Refining a nanobody against a Natrinema cupin

The site on this target, a Cupin 2 conserved barrel domain protein from Natrinema, mixed small nonpolar side chains with charged arginines and glutamates. A binder had to cover the oily surface without stranding the charges beside it. Every structure and every effect on binding described here was computed by a prediction model, not measured.

Target sequence: MTEPLLRRGADLEYETVDAADGLEKAVLLNDDHGAPTFAIRRFVLEPGAEVPKHTNDVEHEQYVLAGEYTVGLEDEEYEVEAGDSLLIPAGTVHWYRNESDRPGAFICAVPNGDDEIELLE

Starting nanobody: QVQLQESGGGLVQAGGSLRLSCAASGSTLSNYDPGWYRQAPGKEREFVATIFLEVLPFYADSVKGRFTISRDNAKNTVYLQMNSLKPEDTAVYYCAVDLMYSSYYGSEPDYWGQGTQVTVSS

A model of the two together, with the target as the first chain:
Amino acid sequence: MTEPLLRRGADLEYETVDAADGLEKAVLLNDDHGAPTFAIRRFVLEPGAEVPKHTNDVEHEQYVLAGEYTVGLEDEEYEVEAGDSLLIPAGTVHWYRNESDRPGAFICAVPNGDDEIELLE
Amino acid sequence: QVQLQESGGGLVQAGGSLRLSCAASGSTLSNYDPGWYRQAPGKEREFVATIFLEVLPFYADSVKGRFTISRDNAKNTVYLQMNSLKPEDTAVYYCAVDLMYSSYYGSEPDYWGQGTQVTVSS
């Protein structure tokens, strides 16, 4: 049985996501920390960030933590703000654009296992 | 509720340095993401720097490499170290904060200071 774990926000390590412009990723909890079923990640969209169209092999559930930015889901564009929630089914084409001068952020839950990303451009 | 007071502004020659301070009272800064903004005469207020979600600093392109934001939670203070100053940096500088992890983290900071004048002579 996995032991309880607390991770402090100040100790999180962000890494730049190479496939995107201005996207930072921190893994909050995943199987490396003993979580058996899914991972929680935090993404930050820098001011002016652009994340190109892509798909994922697994579903993603997201909660907008901060800011206002644009999300593309298939053929539709949505403006999101802190407090909004998103479901992105496996294989759904999506992208992000932060046209503001303030950062945006979202929490992302994804099943443990291989999460294959397929860039479409 | 938090109150913010900037200090450290003044007149400096181009190429010089200044360090701005923003002292908070009424609440602890550890609950907030701090930032600096500036407004030059006849221009709109613009973003300068922020520490986002405790650890991620962001800077306007115009100040990257020259300015550094930092915080000292024990002193309840946020700093802006400004190096290699240019006449274009002349502005009133405002400290501002957003409540961290709030659903009201919107397009404008939640609380603002009074501002401190920075004048860079050629």

Residues are numbered sequentially along each chain, not by an antibody scheme. Initially, the binder's CDR2 loop lay across target strand residues R42, V44, L65 and A105, while its CDR3 loop gathered around target R102. Each trial edited the best design so far, called the template.

In trial 1, incorporating F58I in CDR2 was predicted to boost affinity. The phenylalanine had rested against target V44, E46 and P103, and the smaller isoleucine kept only E46 and P103. Binder framework residue F47 now reached target P47 and D101, and binder L56 reached target E24, although binder Y101 left target L65. Less bulk may have let the neighbors settle closer. The edit entered the template.

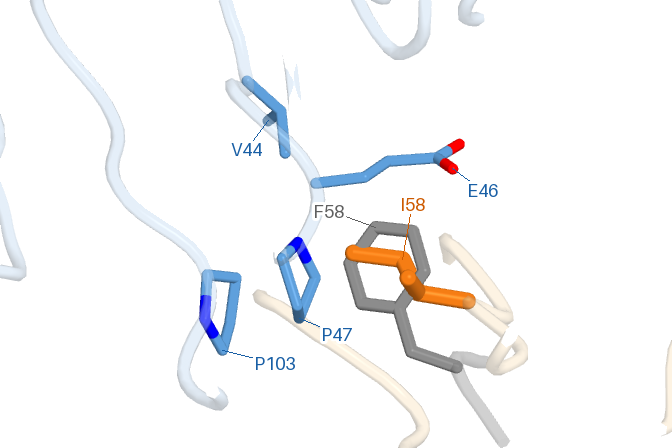
F58I beside target V44, E46, P47 and P103, with the old side chain gray, the new one orange and target residues blue. Each close-up shows one of several predicted models, with close polar atoms joined by dashes; the discussion ignores those that don't recur across predictions.

In trial 2, the CDR3 edits S103G, Y104N and Y105R were together predicted to make a better binder. Serine 103 and tyrosine 104 had only grazed the target near A82. The new glycine formed a backbone-to-backbone hydrogen bond with target G67, and the asparagine hydrogen-bonded to target R102. Arginine 105 gave up the tyrosine's contacts with target A66 and R102, while binder Y101 regained target L65. All three edits were kept, though this trial could not apportion the credit.

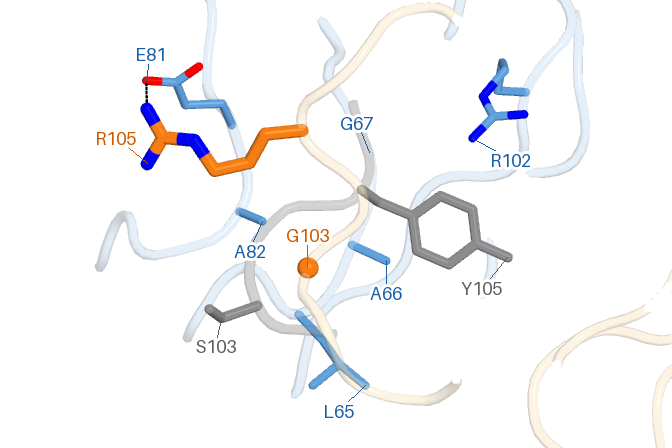
Y105R and S103G near target A66, G67, E81, A82 and R102.

For predicted binding, G103T in trial 3 was harmful. The threonine leaned on target A82, but the backbone bond to target G67 disappeared, as did binder E54's hold on target A10. Glycine may have permitted a close approach that a branched side chain hindered. The template kept glycine.

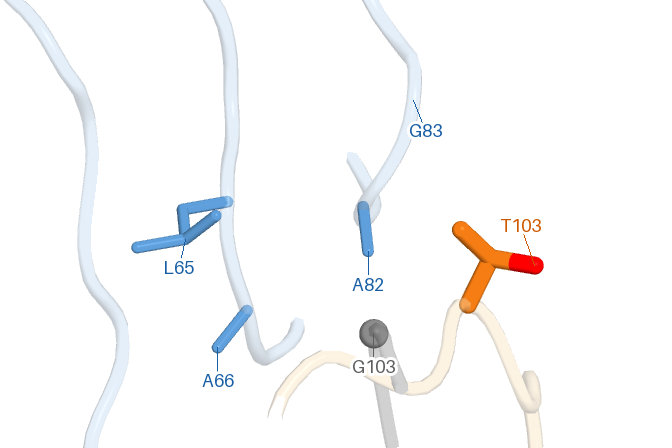
G103T near target L65, A66, A82 and G83.

In trial 4, incorporating the reversal I58F was predicted to reduce affinity sharply. The ring recovered target V44, but binder F47 lost target P47, binder K64 lost a salt bridge to target E46, and binder G103 lost its bond to target G67. As in trial 1, extra bulk here appeared to cost contacts elsewhere, and isoleucine stayed.

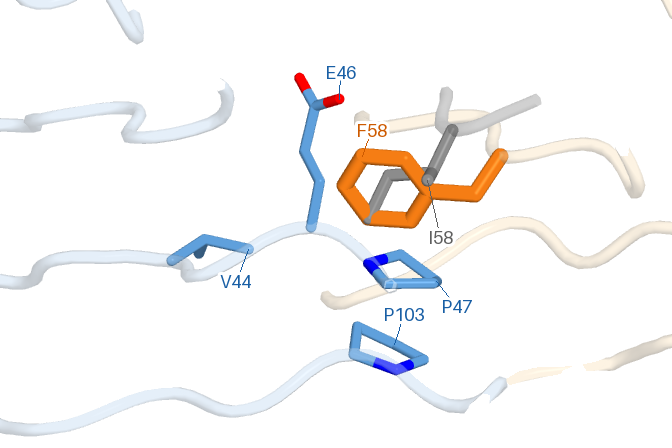
I58F beside target V44, E46, P47 and P103.

In trial 5, P57T in CDR2 was predicted to make a far better binder. Neither residue touched the target steadily. Elsewhere, binder R45 gained a salt bridge to target D101, and binder G106 and E108 gained backbone hydrogen bonds to target R102. Removing proline's constraint may have helped the nanobody seat itself, but any such effect was indirect. The edit was carried forward.

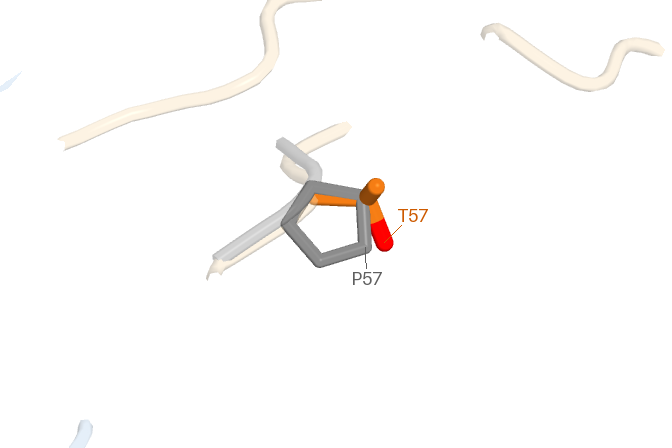
P57T, with no target residue close enough to draw.

For predicted binding, L56K in trial 6 was very harmful. This CDR2 leucine had touched target Y14, E24 and V44. Lysine kept the first two and formed a salt bridge with E24, but lost V44. An exposed ion pair was probably poor compensation for nonpolar cover, and leucine was retained.

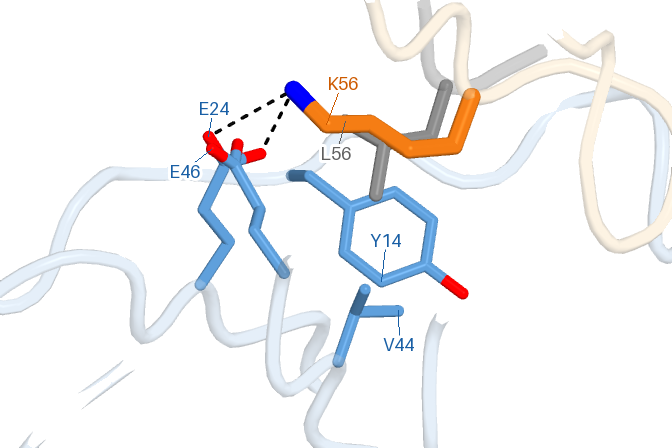
L56K among target Y14, E24, V44 and E46.

In trial 7, incorporating Y101S in CDR3 was expected to reduce affinity greatly. The tyrosine had only brushed target R42, and serine made no steady contact. So light a contact did not readily explain so large a loss. The edit was dropped.

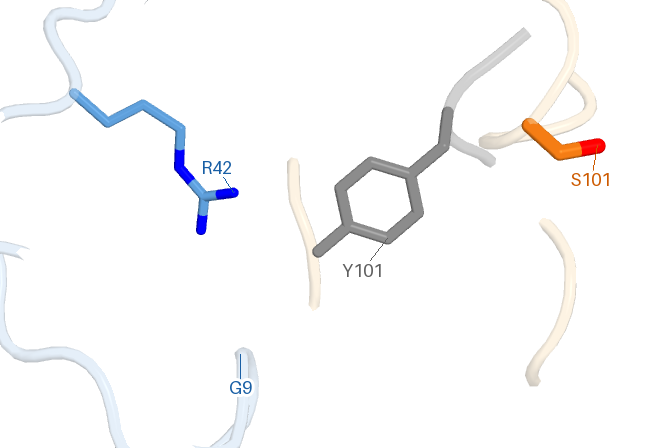
Y101S near target G9 and R42.

In trial 8, L53P in CDR2 was predicted to leave a far poorer binder. Leucine had lain against target R42, whereas the variant could not be placed reliably on the target. Proline shortens the side chain and restricts the backbone, and either might have unsettled the loop. Leucine remained.

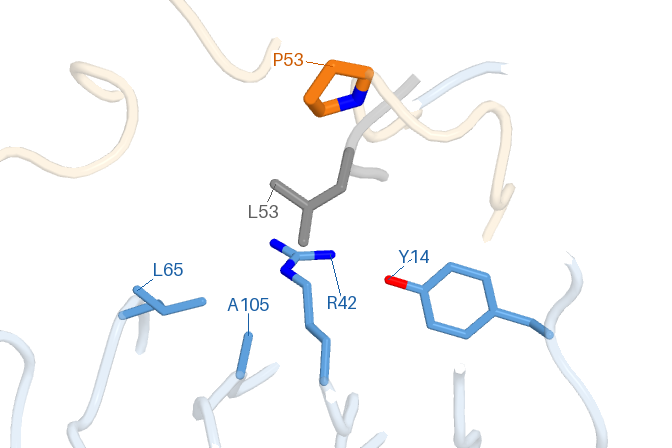
L53P near target Y14, R42, L65 and A105.

For modelled binding, Y101T in trial 9 was very harmful. Like serine, threonine lost the light touch on target R42, and binder R45 also lost its salt bridge to target D101. Neither small hydroxyl residue could replace tyrosine, suggesting that its reach or ring mattered. The template was unchanged.

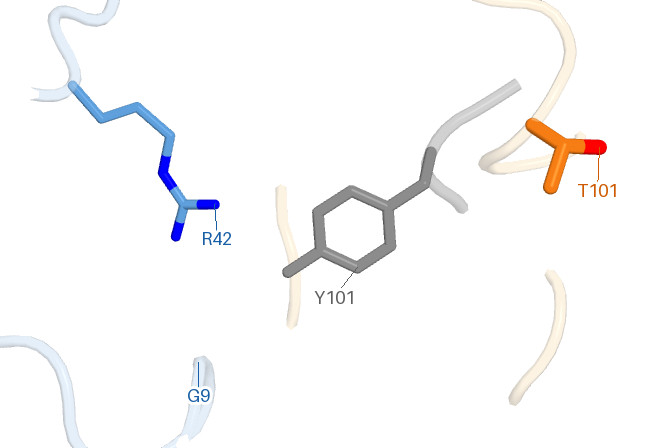
Y101T near target G9 and R42.

In trial 10, incorporating F52I in CDR2 was predicted to reduce affinity steeply. Phenylalanine had covered target V44, P103 and A105, and with isoleucine the model found no dependable binding arrangement. This nonpolar patch seemed to need a broad ring, since hydrophobicity alone did not suffice. The edit was discarded.

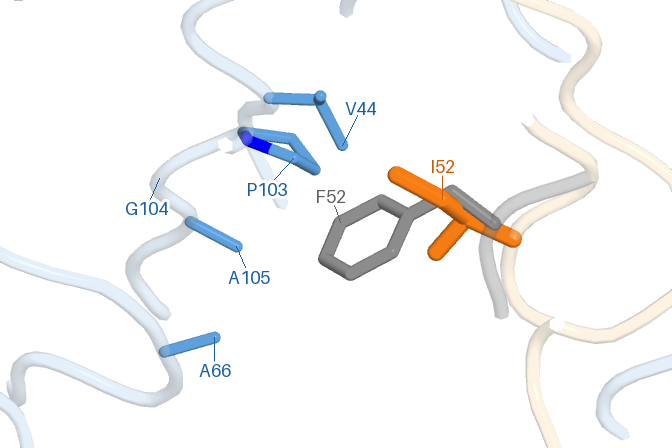
F52I laid onto the template's pose, near target V44, A66, P103 and A105.

In trial 11, T50Y in CDR2 was predicted to leave a poorer binder. Tyrosine pressed against target P103, which threonine had scarcely reached, while binder F52 gained target A66 and binder E54 lost target G9. The added bulk may have shifted the loop, though the contacts gave no clear cause. Threonine stayed.

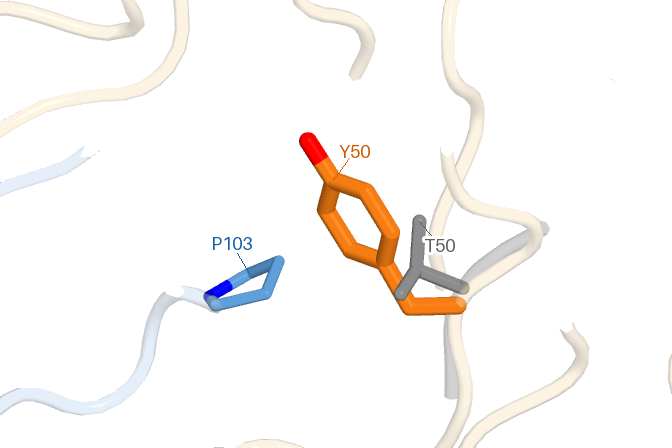
T50Y beside target P103.

For predicted binding, combining F52H, L53F and D98I in trial 12 was very harmful. The edits replaced the phenylalanine over target V44, the leucine against target R42 and the CDR3 aspartate that formed a salt bridge with target R102. The variant's placement was too uncertain to read new contacts. No single edit could be blamed, and none was kept.

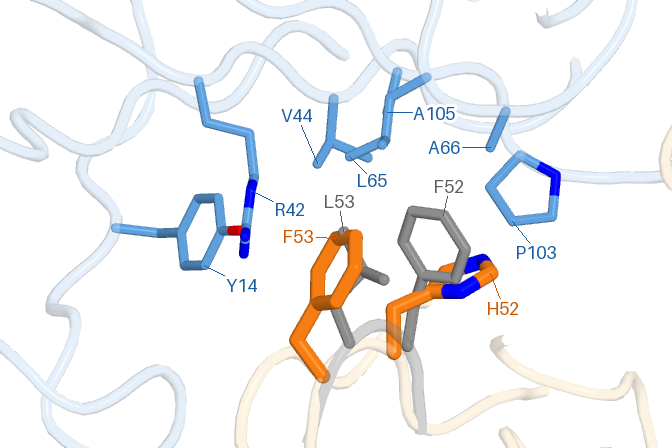
L53F and F52H laid onto the template's pose, near target R42, V44, L65, P103 and A105.

In trial 13, incorporating G103L was expected to reduce affinity. Like threonine, leucine traded the backbone bond to target G67 for contact with target A82, and binder E54 again lost its hydrogen bond to target A10. Branching next to the backbone was therefore unlikely to be the whole problem, and the position seemed to prefer no side chain. Glycine was kept.

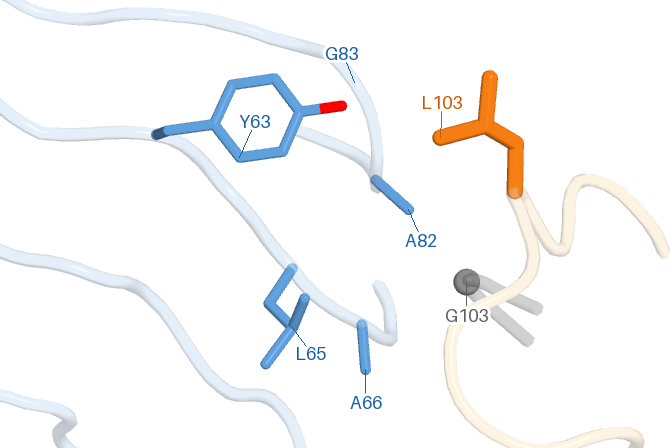
G103L near target Y63, L65, A66 and A82.

In trial 14, N104W was predicted to make a poorer binder. Asparagine had sat lightly near target A66, G67 and R102, while tryptophan lay firmly against G67, E68 and R102. The contacts did not explain the decline, although a large ring may have suited this polar spot poorly. The edit was not adopted.

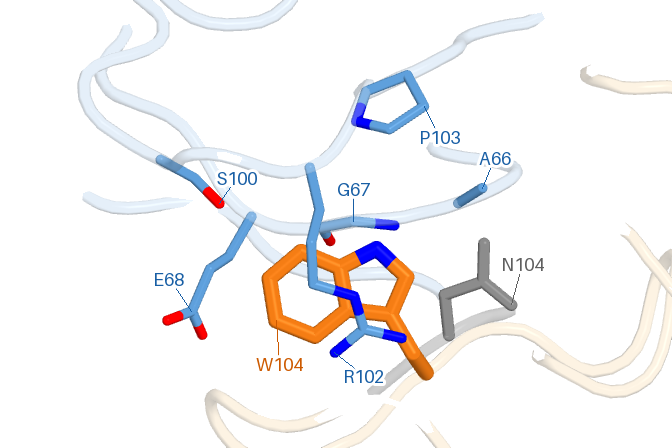
N104W near target A66, G67, E68 and R102.

For predicted binding, S102G in CDR3 was beneficial in trial 15. Neither serine nor glycine contacted the target steadily, but binder N104 now settled against target A66. A second glycine beside binder G103 may have eased the loop's turn. The edit joined the template.

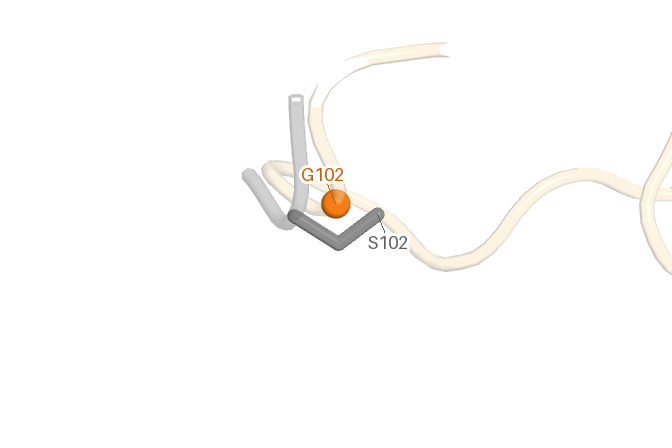
S102G, with no target residue close enough to draw.

That template was the best design overall, carrying P57T, F58I, S102G, S103G, Y104N and Y105R. It had a confidently modelled interface and was predicted to bind far better than the start.

Final nanobody: QVQLQESGGGLVQAGGSLRLSCAASGSTLSNYDPGWYRQAPGKEREFVATIFLEVLTIYADSVKGRFTISRDNAKNTVYLQMNSLKPEDTAVYYCAVDLMYGGNRGSEPDYWGQGTQVTVSS

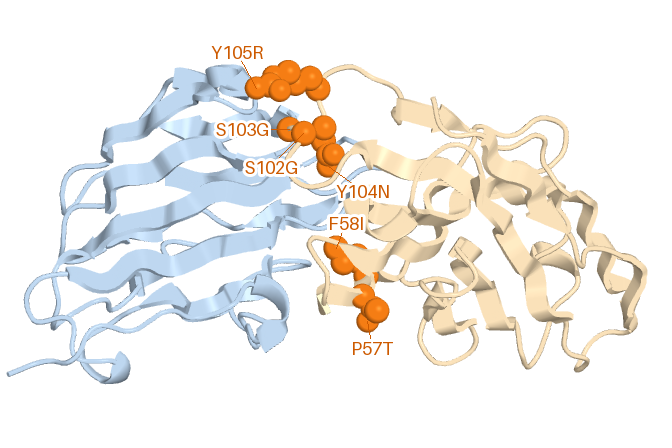
The final complex, with the target pale blue, the binder pale orange and side chains that differ from the start as orange spheres.

The predictions favored nonpolar cover from CDR2: an aromatic F52 over target V44, P103 and A105, leucine 53 against target R42, leucine 56 across target Y14 and V44, and a compact isoleucine 58 beside target E46 and P103. In CDR3 they favored tyrosine 101, which in the final model hydrogen-bonded to target R42 and touched target L65. Target R102 was the polar hub, held by a salt bridge from binder D98 and by backbone hydrogen bonds with binder N104, R105, G106 and E108.

The predictions also favored backbone freedom, with glycines at binder positions 102 and 103 and threonine rather than proline at 57. They disfavored large rings at binder positions 50, 58 and 104, lysine at 56, proline at 53, small residues at 101, and side chains at 103 that displaced the backbone bond to target G67.